# Shaping a minibinder for a phosphopantetheine-containing protein

Our target is a phosphopantetheine-containing protein from Chamaesiphon, or possibly one domain of it.

Target sequence: MTGTNDLTVMDTLKAILVGLGIPENTIAQDTLIHAHLGLDSVETVKLSLELKRQLDLDLKLGTRQDLTLAEICQMVVAPSPARSS

The site runs from D40 through a helical stretch, S41 to R53, and into a loop, D58 to R64. We approach it with a 93-residue minibinder, mainly through the binder's helices 2 and 3.

Starting design: SPPILERIVARLGGETLVIDLDEENFEEQLIEFLQELADELEELGVDDDLIERLLRAIARAVEERRGRPARIFIRFDDETNRFHIEVFDEPPQ

Every structure here is computed, and every effect comes from comparing predicted interfaces, with nothing measured. Each variant is made from, and judged against, the best design so far, which we call the parent. Changes always refer to binder residues.

## Across helices 2 and 3

We begin with E24R/E52K, which likely disfavors complex formation strongly. In the parent, loop residue E24 makes a backbone hydrogen bond with target R64, and E52 on helix 3 forms a salt bridge with target K46. The variant has no reliable pose, but placing positive charges beside positive partners plausibly causes repulsion.

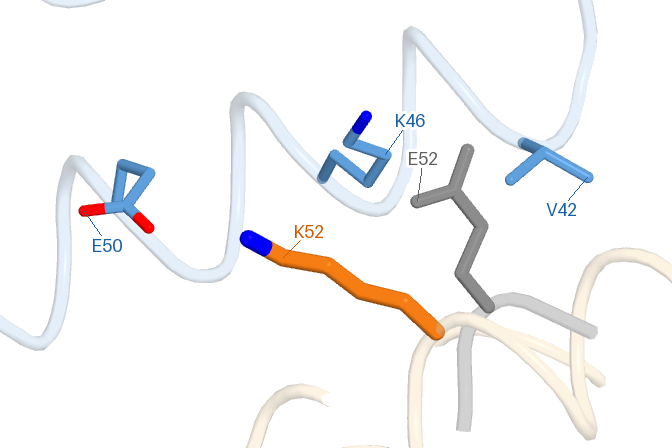
E52K near target V42, K46 and E50, with the old side chain gray, the new one orange and target residues blue. The close-ups each come from a single predicted structure, whose polar contacts are dashed; some don't hold up in repeat predictions, and the text doesn't count them.

E28D/Q35P/A38L/D48E is predicted to weaken binding greatly, again leaving the pose uncertain. The parent's E28 and D48 pair with target R64 and R53, and A38 rests against target L49. Q35 hydrogen-bonds to the backbone of target L59. Proline cannot do that and tends to break helices, making it one suspect among several.

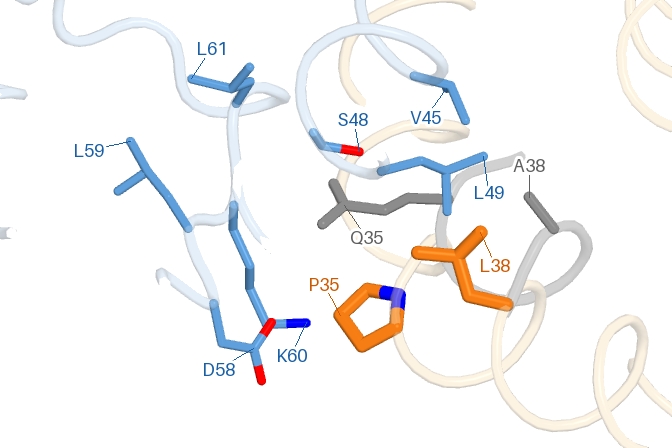
Q35P/A38L, with the variant laid onto the parent's pose, near target V45, S48, L49 and D58 to L61.

N25Q/D48Q/L55E/R56Y gives a far poorer predicted binder than the parent, and no dependable pose. N25 only grazes target R64, but on helix 3 we remove the charges that pair D48 with target R53 and R56 with target D40. We also put an acid where L55 covers target V42 and V45, and burying charge is usually costly.

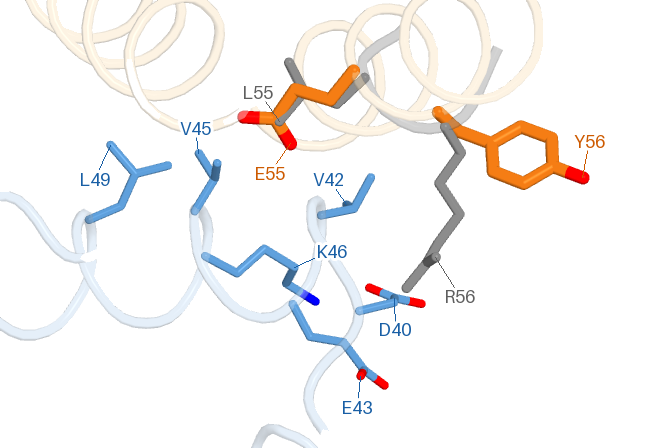
L55E/R56Y, with the variant laid onto the parent's pose, near target D40, V42, E43, V45, K46 and L49.

With E24Q/N25R/A38I/R56L, predicted affinity falls sharply. We have no trustworthy pose to inspect, but arginine at 25 could repel target R64, isoleucine could crowd target L49, and leucine cannot keep the salt bridge to target D40.

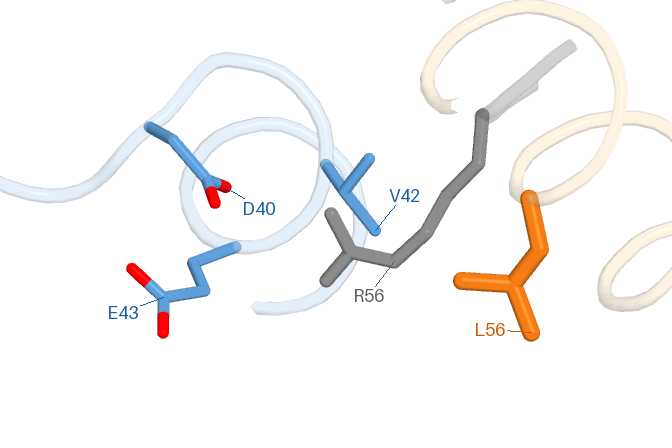
R56L near target D40, V42 and E43.

L34T/A38V is predicted to reduce affinity, and its pose is also unresolved. In the parent, L34 brushes target S41 and V45, while A38 meets target L49. Both replacements branch close to the backbone, which helices tolerate less well, so the cost may lie partly within helix 2.

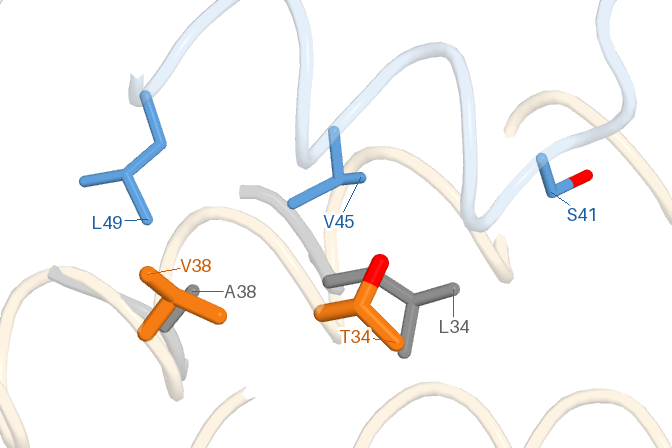
A38V/L34T near target S41, V45 and L49.

## Around target K46 and the rim of the site

E32D/E52M likely favors complex formation, and becomes our parent. On helix 2, D32 makes only a faint new contact with target G62. Methionine at 52 gives up the salt bridge but still lies against target K46, which now pairs with binder D48. Perhaps methionine suits the lysine's hydrocarbon stem while D48 satisfies its charge.

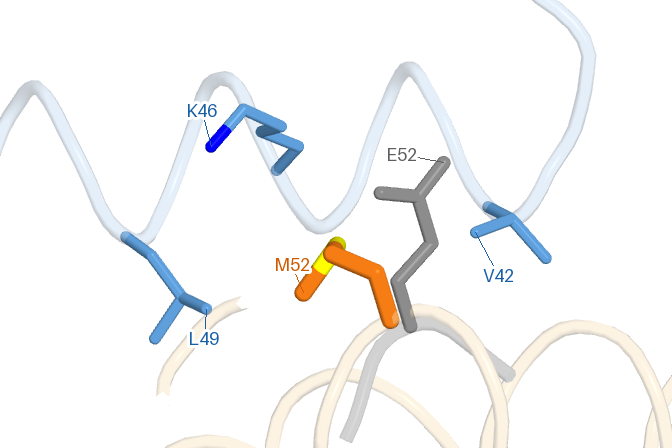
E52M near target V42, K46 and L49.

E27A/Q35E/E36D/M52E weakens predicted binding. A27 loses a light contact with target S41, and D36 just reaches target K60. E35 keeps the hydrogen bond to the backbone of target L61 but loses the one to target L59, consistent with losing glutamine's donor group. E52 takes target K46 back from D48, and a new bridge between binder D39 and target K52 evidently does not compensate.

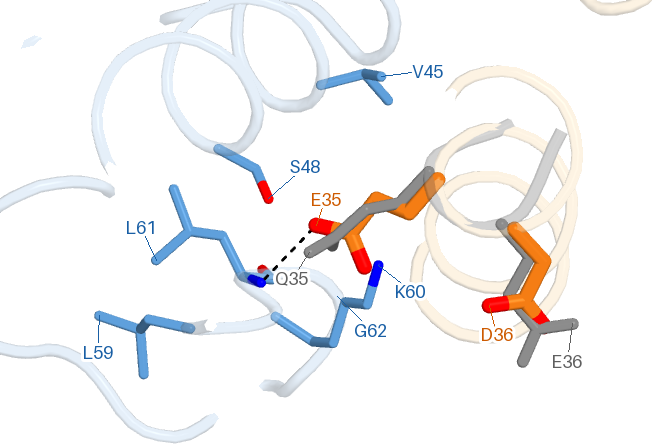
Q35E/E36D near target V45, S48 and L59 to G62.

R11L/E27A/E43R/H84E is expected to be a poorer binder than the parent. None of the new side chains, in a loop, helix 2 and strand 3, touches the target consistently. The light contact at 27 goes, as does a hydrogen bond from binder N25 to target R64, but the contacts explain little here.

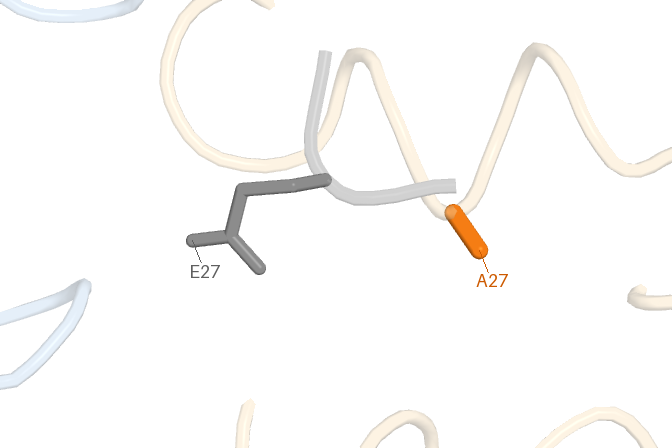
E27A, with the parent laid onto the variant's pose and no target residue close enough to draw.

After M52E/T80A, computed affinity decreases. Position 80 sits in a loop with no lasting target contact, so our attention goes to 52. Glutamate again bridges to target K46 while D48 loses that partner, suggesting that this parent prefers the methionine arrangement.

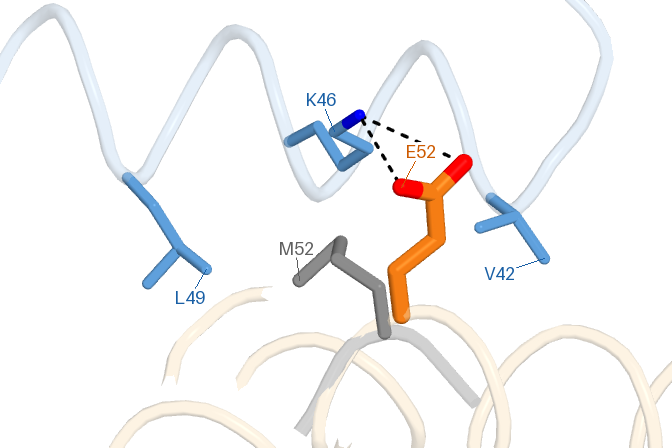
M52E near target V42, K46 and L49.

## Along helix 2

E42D/E43R is predicted to enhance affinity, and we carry both changes forward. The shorter D42 keeps the salt bridge to target R53 and adds contact with target L49, perhaps a snugger fit. Binder R43 has no persistent partner, though we cannot exclude an indirect contribution.

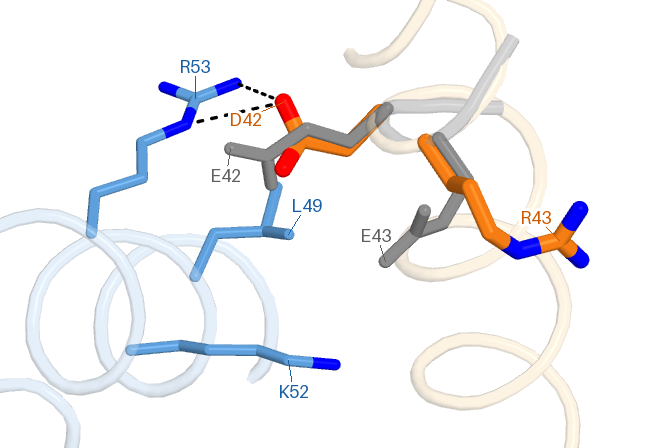
E42D/E43R near target L49, K52 and R53.

Q35H/A38I/D48K/R56Q likely disfavors the complex heavily, and the modelled pose shifts. H35 loses target S48 and the hydrogen bond to target L59. I38 moves from target L49 to V45, and Q56 from target V42 to K46. Lysine at 48 forfeits the bridges to target K46 and R53, while binder E28 slips off target G62 and T63. Extra bulk and reversed charge may together displace the binder.

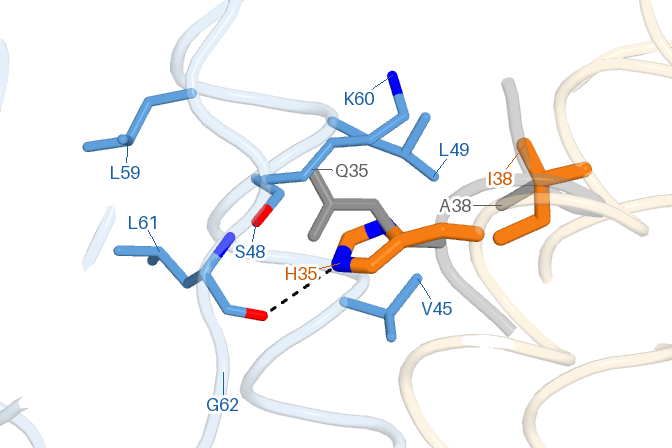
Q35H/A38I near target V45, S48, L49 and L59 to G62.

E24Q/E27K/E28V/D42T is expected to weaken binding. Q24 drifts from target R64, and K27 merely skims target S41. V28 still sits against target G62 to R64 but cannot form the salt bridge, and T42 keeps only faint contact with target L49 and R53. Losing the acids that face these arginines is the likeliest explanation.

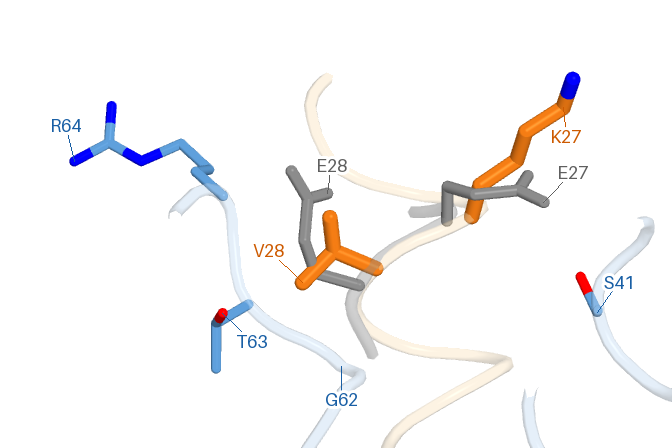
E28V/E27K near target S41, G62, T63 and R64.

D32E/D39N is predicted to bind less well than the parent. E32 loses a slight contact with target G62. Asparagine at 39 relieves a like-charge approach to target D58 but sacrifices the bridge to target K52, and binder A38 loses contact with target L49. We cannot separate these effects.

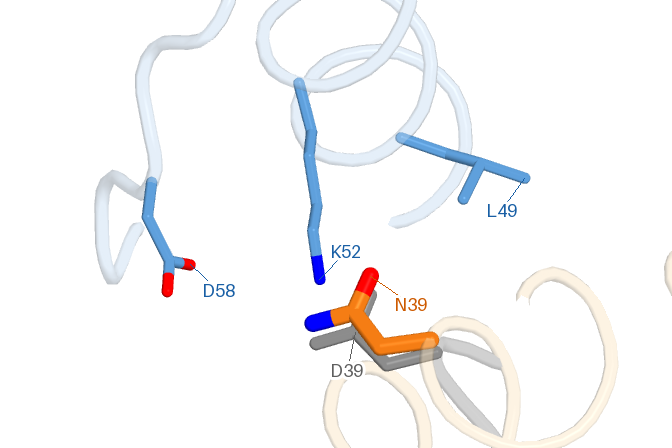
D39N near target L49, K52 and D58.

## Target L49, K46 and their neighbors

Following L12R/E27A/E36D/I51M, predicted affinity increases, and this becomes the parent. R12 and A27 make no regular target contact. On helix 2, D36 turns a glancing contact with target K60 into a salt bridge. On helix 3, flexible M51 settles against target L49, which isoleucine only grazed. Binder Q35 gains a hydrogen bond to target S48, although A38 and L55 lose contact with target L49 and V45, respectively. E27A and E36D also appeared in losing variants, so the combination may matter.

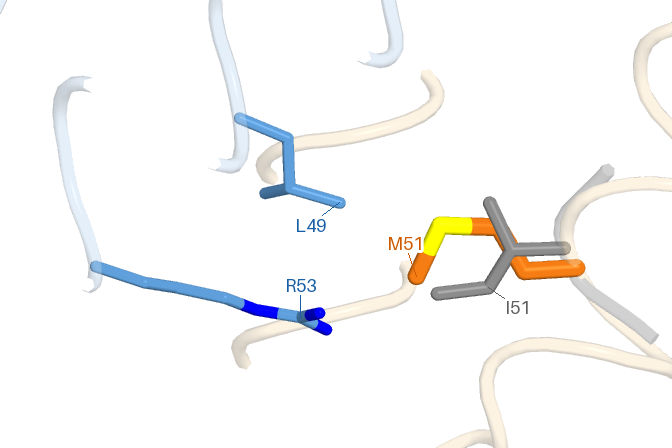
I51M near target L49 and R53.

D39N/M52E is predicted to roughly preserve affinity, and we keep the parent. N39 again gives up both the bridge to target K52 and the repulsion from target D58, which may offset each other. E52 loses methionine's contact with target V42 and replaces D48 as the partner of target K46.

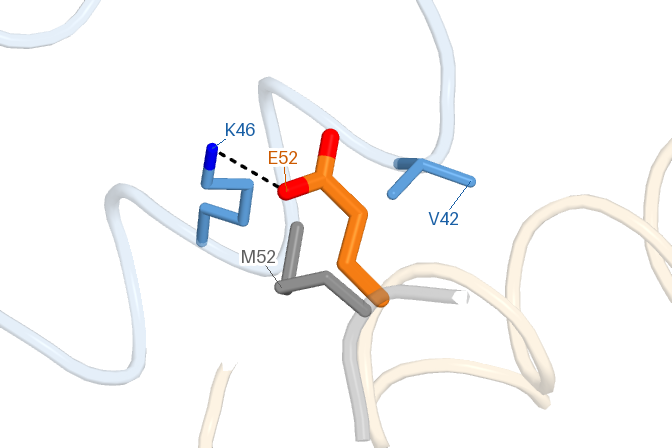
M52E beside target V42 and K46.

M52E/D78P likely leaves complex formation about where it was, so the parent stays. Loop position 78 has no stable target contact, and E52 makes the same exchange at target K46. Methionine's apparent advantage therefore seems to depend on the surrounding design.

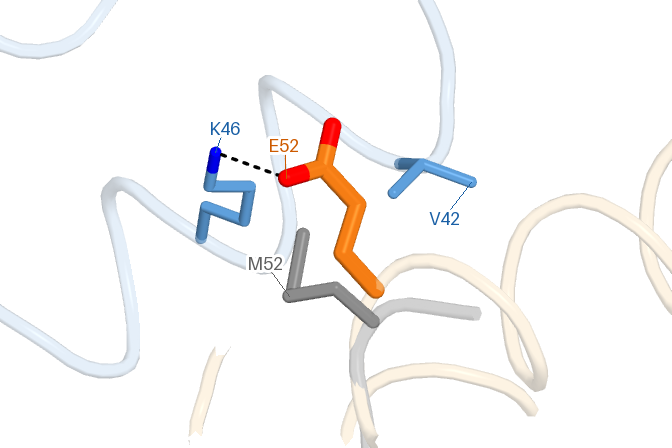
M52E with target V42 and K46 drawn.

## What this target wants

The best design overall carries L12R/E27A/E32D/E36D/E42D/E43R/I51M/E52M. It is predicted to bind far better than the start, with a confidently modelled interface.

Final design: SPPILERIVARRGGETLVIDLDEENFAEQLIDFLQDLADELDRLGVDDDLMMRLLRAIARAVEERRGRPARIFIRFDDETNRFHIEVFDEPPQ

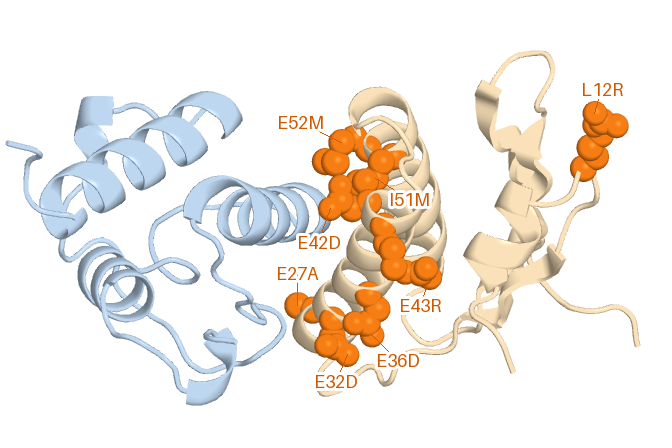
The whole final complex, with the target pale blue, the binder pale orange and side chains that differ from the start as orange spheres.

The predictions favor a nonpolar center ringed by matched charges, although changes always came in groups and individual credit is inferred. In the center, binder L30, I31 and L34 cover target S41, T44 and V45, while M51 meets target L49, and M52 and L55 meet target V42. Glutamine at 35 suits target S48 and the backbone of target L59 and L61, and every variant replacing it fares worse.

Around that center, the predictions favor acids facing the target's basic residues: binder E28 for R64, D36 for K60, D42 for R53, and D48 for K46 and R53. Binder R56 complements target D40. Binder D39 pairs with target K52 but appears more negotiable, and position 52 can accept glutamate in the final setting.

What the predictions discourage is positive charge facing the target's lysines and arginines, stripping the acids from binder positions 28, 42 or 48, putting charge at 55, and replacing A38 with anything bulkier.